Researcher: A tyrosine flanked by basic side chains marks this site on phosphatidylglycerophosphatase A from Bacillaceae, and the binder is an 89-residue minibinder.

The target sequence is: MNNQQDLYLAAKTALSDRGVDLNELAILVCNAQRKHNPDITEEIAMHHINSVLKKREIQHAILTGIALDVAAEQKLLPEPLLGIIERDEGLYGVDETLAMSITGCYGSIASSNFGYFDITKPGIIGLYNDKKAKPGEVHTFLDDILCSIVAASCSRLAHRNG

The starting binder is: HRLSKEKRKAAINIILAIVRGLKRGEIRYDMEQISKYNFAIDDNLDNEGISKEDKEMFEEIDFIMQYGDVYDPKNLRRIERLLLKALKN

Backbone model:
């Protein structure tokens, strides 16, 4: 049973299993776009988020990054990789490279938006960044994935208006 | 409907160029082509005024592009035929 719905559902389930509320991402999209799209609603933002999640390359990136975070939490990765991912080491750029495969699906504007969200860490993205009080949880890839989904959604909105 | 008709024609020509380039072995389906395709297909599928006929066409193209083998000549020929028929419209 290989079809569009299986991968879409798998990606959304993987996000939900990590505690991601897509409605919170819709708020971030709205906040980022309101000056350029004064009629933006959370419903419109959610449409764009869901459209982003329907792209095969984005589904693959989400599943891969979450699988690596989960494997690190379960100590299923060998050293030195386990420690690198658990500590979210600054010179480990693979999580950002994976996230840029998401923004690359929507061009250079999405890549610029990714940088903004990765630096500012607004809303739910900052919440995952502050999760050091939950021992054993690893969000090395998830943080960048969420930035990328928001950035790609913003790129879709900017394209429609331009 | 003028902007919608212009976006429709632009999307058809962009996707047709990609499909022909893939069919001829002149390009690979890399990030540049994925991005061009995504904007082209999204411009039409997000258009609330799209005709039922056009919506069904773009949905079939997108199904092939998202879940089919984009290097399979049968898939590329199917998309090309759909787009050429649409250009006569």
């Amino acid at each position: 049973m290989n079809n569009q719905q299986d991968l879409y559902l798998a990606a959304k389930t993987a996000l939900s299993d990590r505690g991601v509320d897509l409605n919170e991402l819709a708020i971030l999209v709205c906040n980022a776009q309101r000056k350029h799209n004064p009629d933006i609603t959370e419903e419109i933002a959610m449409h764009h988020i869901n459209s982003v999640l329907k792209k095969r390359e984005i589904q693959h990136a989400i599943l891969t990054g979450i699988a690596l975070d989960v494997a690190a939490e379960q100590k299923l990765l060998p050293e030195p990789l386990l420690g690198i991912i658990e500590r979210d080491e600054g010179l480990y750029g693979v999580d950002e490279t994976l996230a840029m495969s998401i923004t690359g699906c929507y061009g250079s504007i999405a890549s610029s938006n990714f940088g903004y969200f990765d630096i500012t860490k607004p809303g739910i993205i900052g919440l995952y960044n502050d999760k050091k009080a939950k021992p054993g949880e690893v969000h090395t890839f998830l943080d960048d994935i969420l930035c990328s989904i928001v950035a790609a959604s913003c790129s879709r909105l900017a394209h429609r208006n331009g | 409907h003028r902007l919608s008709k212009e976006k429709r024609k632009a999307a058809i020509n962009i996707i047709l160029a990609i499909v022909r380039g893939l069919k001829r072995g002149e390009i690979r389906y890399d990030m540049e082509q994925i991005s061009k395709y995504n904007f082209a297909i999204d411009d039409n599928l997000d258009n609330e005024g799209i005709s039922k006929e056009d919506k069904e066409m773009f949905e079939e193209i997108d199904f092939i592009m998202q879940y089919g083998d984009v290097y399979d000549p049968k898939n590329l020929r199917r998309i090309e035929r759909l787009l050429l028929k649409a250009l006569k419209n």

How do they meet?

Modeller: Every structure and effect on binding here is computed, not measured. Binder helix 2 runs past that tyrosine, target Y106, and the target's K55, R156 and H159. Binder helix 3 lies by target R56 and the target's N-terminal helix.

Researcher: What does Q66E/Y67N, in binder helix 3, do?

Modeller: It leaves predicted binding about level, so the baseline stays. E66 keeps the glutamine's hydrogen bonds with target R56 and adds a salt bridge to target K55, but sits near the like charge of target E57. N67 still rests on target Q4, without the tyrosine's hydrogen bond there or its contact with target N3. Binder G68 gains a backbone hydrogen bond to target R56. The gains and losses may cancel.

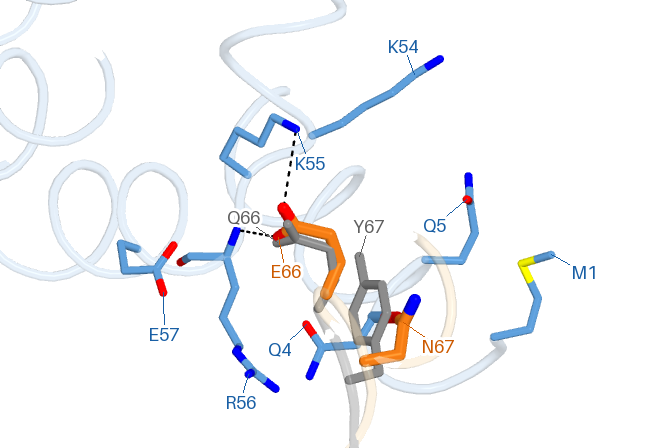
Q66E/Y67N near target Q4, K55, R56 and E57, with old side chains gray, new ones orange and target residues blue. Throughout, dashed lines are the polar contacts of just the one model drawn; only those that persist from model to model count as bonds in the text.

Researcher: And D46Q/G68Y, in helix 2 and the loop after helix 3?

Modeller: That mutant underperforms the baseline in silico. Binder D46 hydrogen-bonds to target H47 and pairs with target R156, while G68 only grazes target R56. The mutant cannot be placed reliably. Losing the charge is a plausible cause, though a bulky ring in place of glycine could also strain the loop.

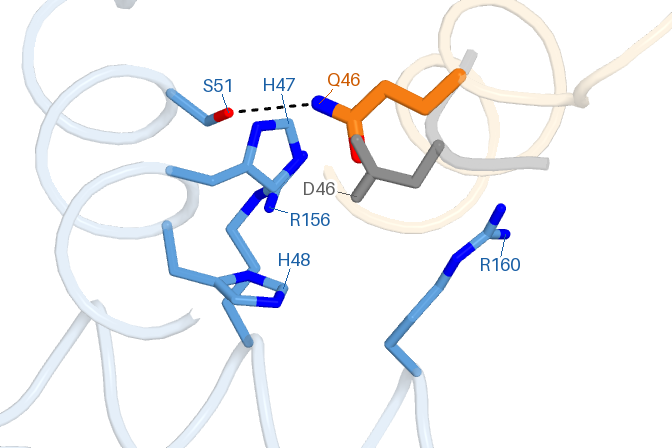
D46Q with target H47, R156 and R160.

Researcher: How about S35T/N38F, both in helix 2?

Modeller: It is predicted to diminish binding greatly. In the baseline, S35 and N38 hydrogen-bond to the backbone of target G107 and C105 respectively, and N38 nestles against target K55 and Y106. The mutant's pose is uncertain, but phenylalanine cannot make the amide's hydrogen bond, and either larger side chain might crowd the target backbone.

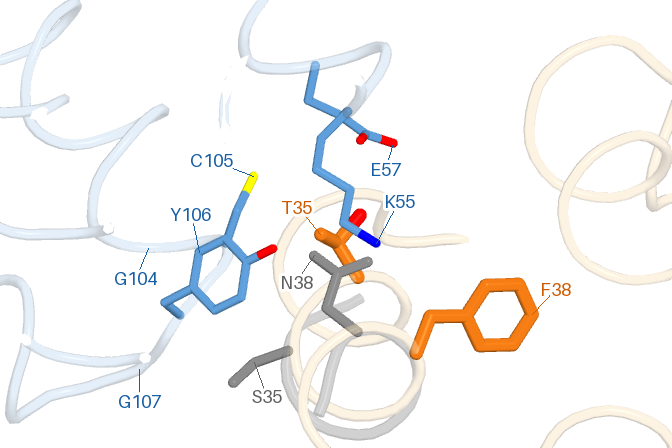
S35T/N38F laid onto the baseline pose, with target K55, C105, Y106 and G107.

Researcher: What comes of D43L/Y67H, in helices 2 and 3?

Modeller: Predicted binding falls below the baseline's. L43 leans on target H159 where the aspartate makes a hydrogen bond. H67 touches target Q4 but loses the bond to its backbone and the contact with target N3. Binder N38 also lets go of target C105 and Y106. New hydrogen bonds from binder H1 to target R160 and binder G68 to target R56 apparently do not compensate.

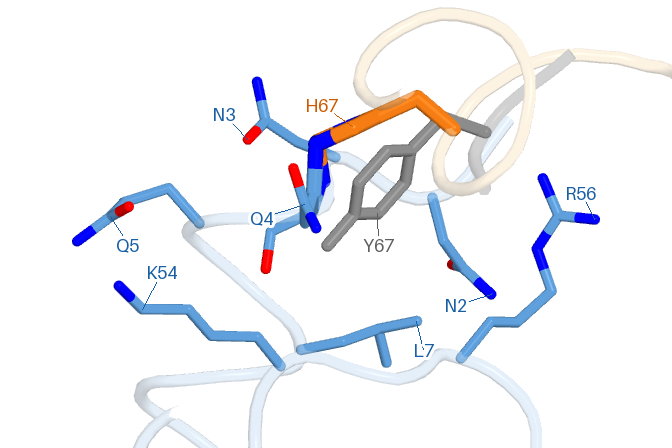
Y67H with target N3, Q4, L7 and R56.

Researcher: And I64L/I79A, in helices 3 and 4?

Modeller: This mutant outperforms the baseline in silico and replaces it. Neither position holds a consistent contact with the target before or after, so contacts don't explain the gain. The binder's own helices may settle together differently.

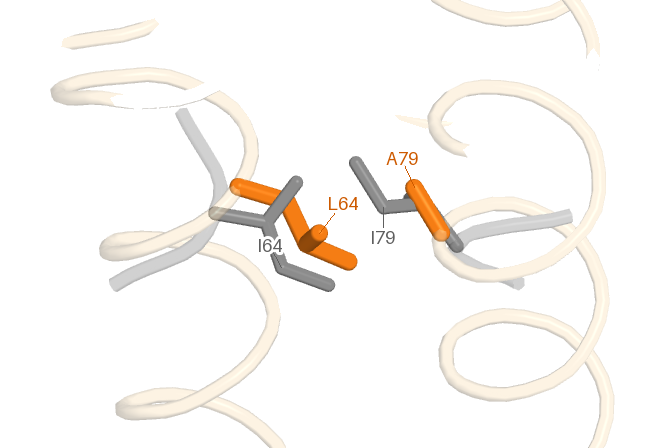
I64L/I79A, with no target residue near enough to draw.

Researcher: With those carried forward, what does S35Q/M65Q do?

Modeller: It underperforms by a wide margin in silico. In this baseline S35, on helix 2, lies against target Y106, and M65, on helix 3, bonds to target R56 through its backbone. No dependable pose emerges for the mutant. Glutamine may be too long at 35, or the methionine may support the binder's fold.

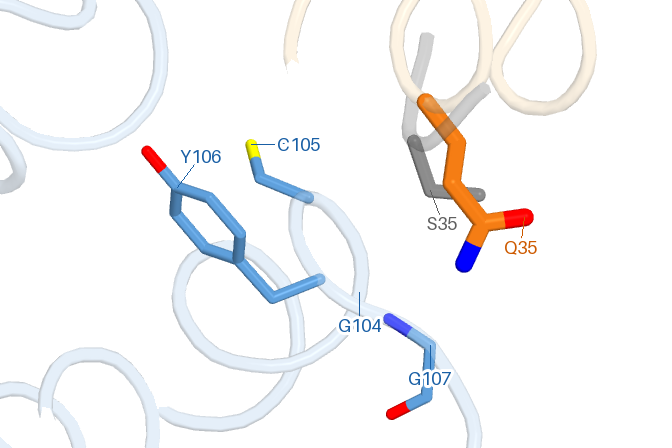
S35Q with target G104, C105, Y106 and G107.

Researcher: What about N38E/F39L, in the middle of helix 2?

Modeller: Predicted binding drops sharply. N38 bonds to the backbone of target C105, and F39 lies against target Y106 and H159. The new contacts are unclear, but glutamate lacks asparagine's hydrogen-bond donor and leucine lacks the aromatic face. Either could matter.

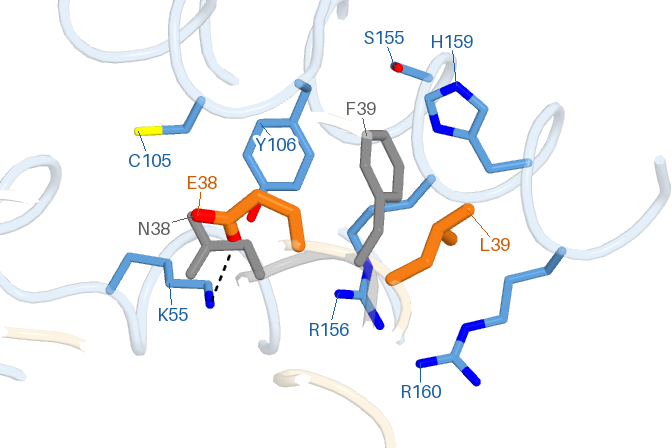
N38E/F39L with target K55, C105, Y106 and H159.

Researcher: And D42L/D43L, a turn further along?

Modeller: Those swaps are predicted to diminish binding severely. D42 forms salt bridges with target K55 and R156 and a hydrogen bond with target Y106, while D43 bonds to target H159. Leucine side chains can do none of this, which may be why the mutant finds no convincing position on this basic patch.

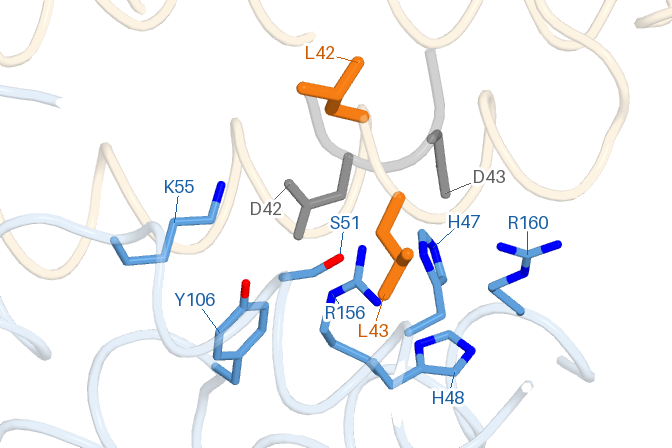
D42L/D43L laid onto the baseline pose, with target K55, Y106, R156 and R160.

Researcher: How does I34F/D46P, also in helix 2, fare?

Modeller: In silico it falls far short of the baseline. I34 fits against target E57 and C105, and D46 now pairs with target R160 as well as R156. The mutant's placement is unresolved. Proline removes the charge and may distort the helix, while phenylalanine may be too bulky at 34.

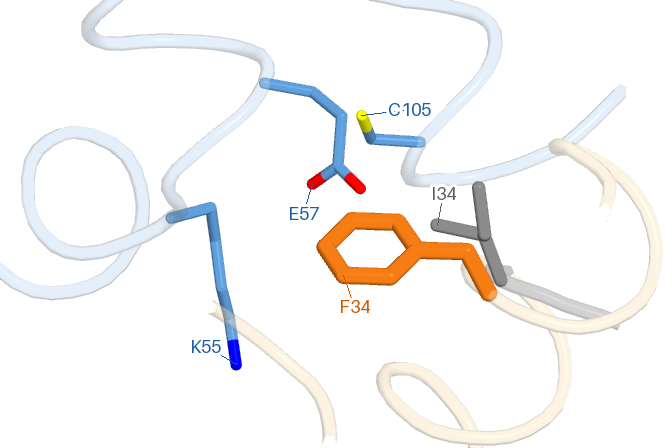
I34F laid onto the baseline pose, with target K55, E57 and C105.

Researcher: What about I34H/M65E, in helices 2 and 3?

Modeller: A large loss of binding is predicted, with no trustworthy pose. Histidine puts a polar ring where isoleucine meets target C105 and E57. M65 reaches target R56 through its backbone, which glutamate could also do, so any harm from that swap may be indirect.

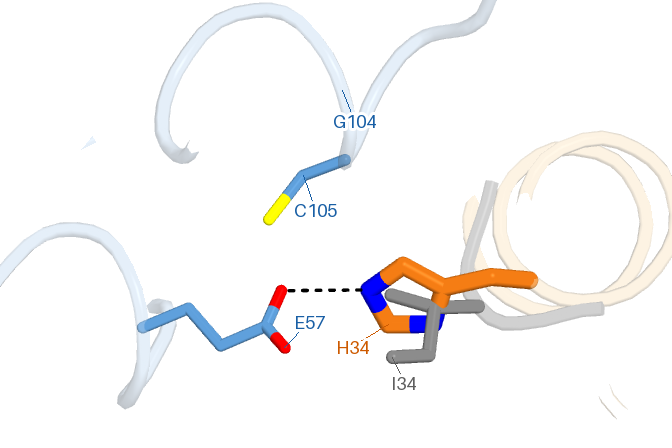
I34H with target E57, G104 and C105.

Researcher: And G68S/A86L, in the loop and helix 4?

Modeller: The pair is predicted to boost binding and joins the baseline. Neither position steadily touches the target in either form, and binder M65 loses its backbone bond to target R56, so the contacts offer no explanation. A less flexible loop or better internal packing is possible.

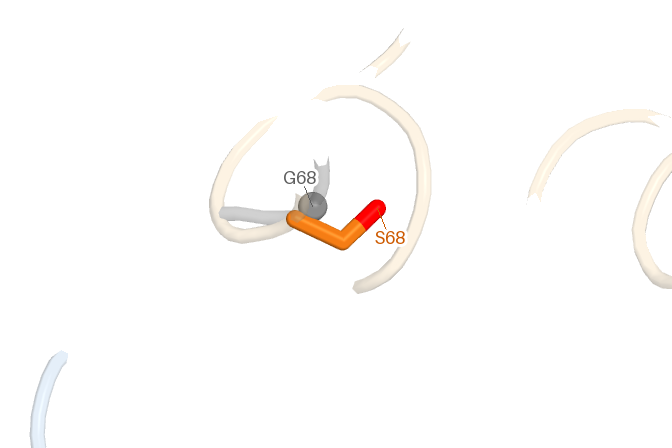
G68S, with no target residue within drawing range.

Researcher: What does H1F/A17S do, at the N-terminus and in helix 1?

Modeller: It outperforms the baseline in silico, so both swaps are kept. F1 rests on target R160, as the histidine does, and position 17 has no lasting target contact either way. Target R160 gains a salt bridge with binder D43 and a hydrogen bond with the backbone of binder D42. Binder S35 trades its bond to target G107 for contact with target Y106. The phenyl ring may steady the arginine beside the acids, though its effect cannot be separated from A17S.

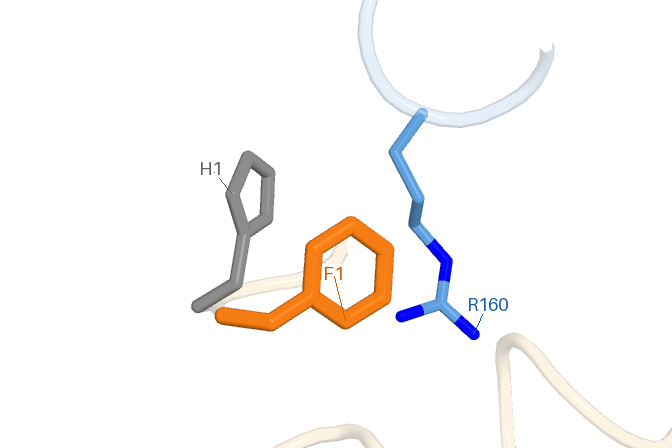
H1F with target R160.

Researcher: How about F39L/D43V, in helix 2?

Modeller: That mutant underperforms heavily in silico. L39 keeps contact with target H159 but loses target Y106, as does binder N38. V43 merely brushes target H159 and R160, where aspartate makes a hydrogen bond and a salt bridge. These losses seem to outweigh a new bond from binder Y67 to the backbone of target K54.

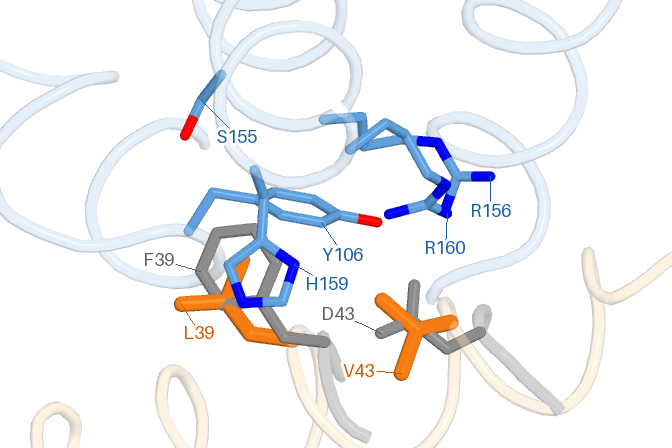
F39L/D43V with target Y106, H159 and R160.

Researcher: And M31A/Y67K, in helices 2 and 3?

Modeller: Modelled binding is much diminished. M31 covers target G104 and C105, whereas alanine hardly reaches G104. In this baseline Y67 lies against target Q4, L7 and R56 and bonds to target Q59, while lysine rests on target E57 instead. Binder D62 and D69 gain salt bridges to target K55 and R56, but binder I34 loses target E57, and binder Q66 loses target K54 and K55. The added charge pairs apparently cannot replace the lost fit.

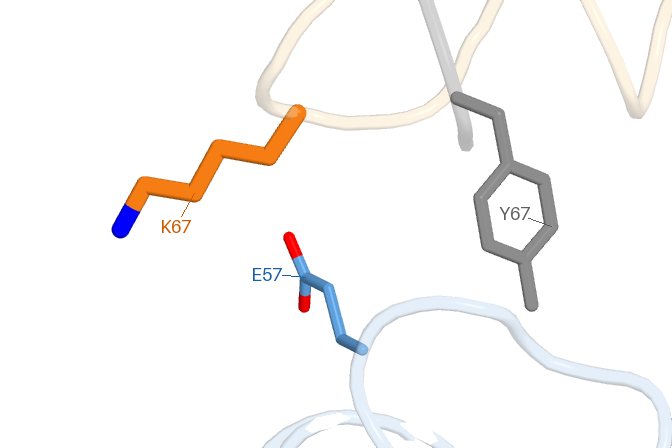
Y67K with target E57, the old binder laid onto the new pose.

Researcher: What happens with D46A/F63W, in the same helices?

Modeller: It is predicted to diminish binding steeply. Alanine gives up the hydrogen bond to target H47 and the salt bridges to target R156 and R160. Either ring at 63 only skims target Q4, which points to D46A as the likelier cause. Still, binder Q66 loses its bond to the backbone of target K54, so the tryptophan may disturb helix 3.

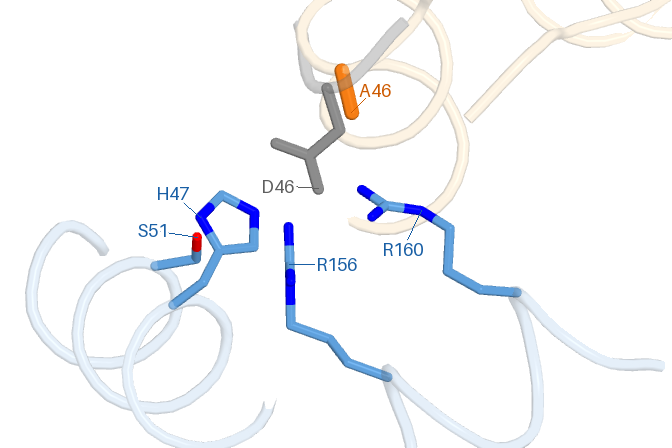
D46A with target H47, S51, R156 and R160.

Researcher: Which design is best overall?

Modeller: The one carrying H1F/A17S/I64L/G68S/I79A/A86L, which far outperforms the start in silico and has a confidently predicted interface.

Its sequence is: FRLSKEKRKAAINIILSIVRGLKRGEIRYDMEQISKYNFAIDDNLDNEGISKEDKEMFEEIDFLMQYSDVYDPKNLRRAERLLLKLLKN

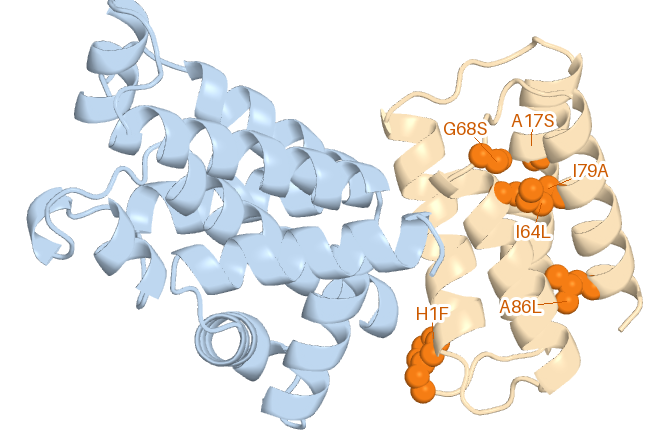
The final complex, with the target pale blue, the binder pale orange and side chains that differ from the start as orange spheres.

Researcher: So what does this target want from a binder?

Modeller: The predictions favor a helix with acids at 42, 43 and 46 facing target K55, R156, R160 and the nearby histidines. Around target Y106 they favor a small residue at 35, a hydrogen-bond-donating amide at 38 and an aromatic ring at 39. Nonpolar M31 and I34 cover target C105, Q66 and Y67 line the region around target R56, and F1 lies on target R160.

They disfavor mutants that strip those acids, enlarge 35 or 38, put rings at 34, or shrink 31 or 39, although the swaps come in pairs, so individual blame is inferred. The predicted gains all keep the helix 2 residues as they are and change positions at the edge of the interface or away from it.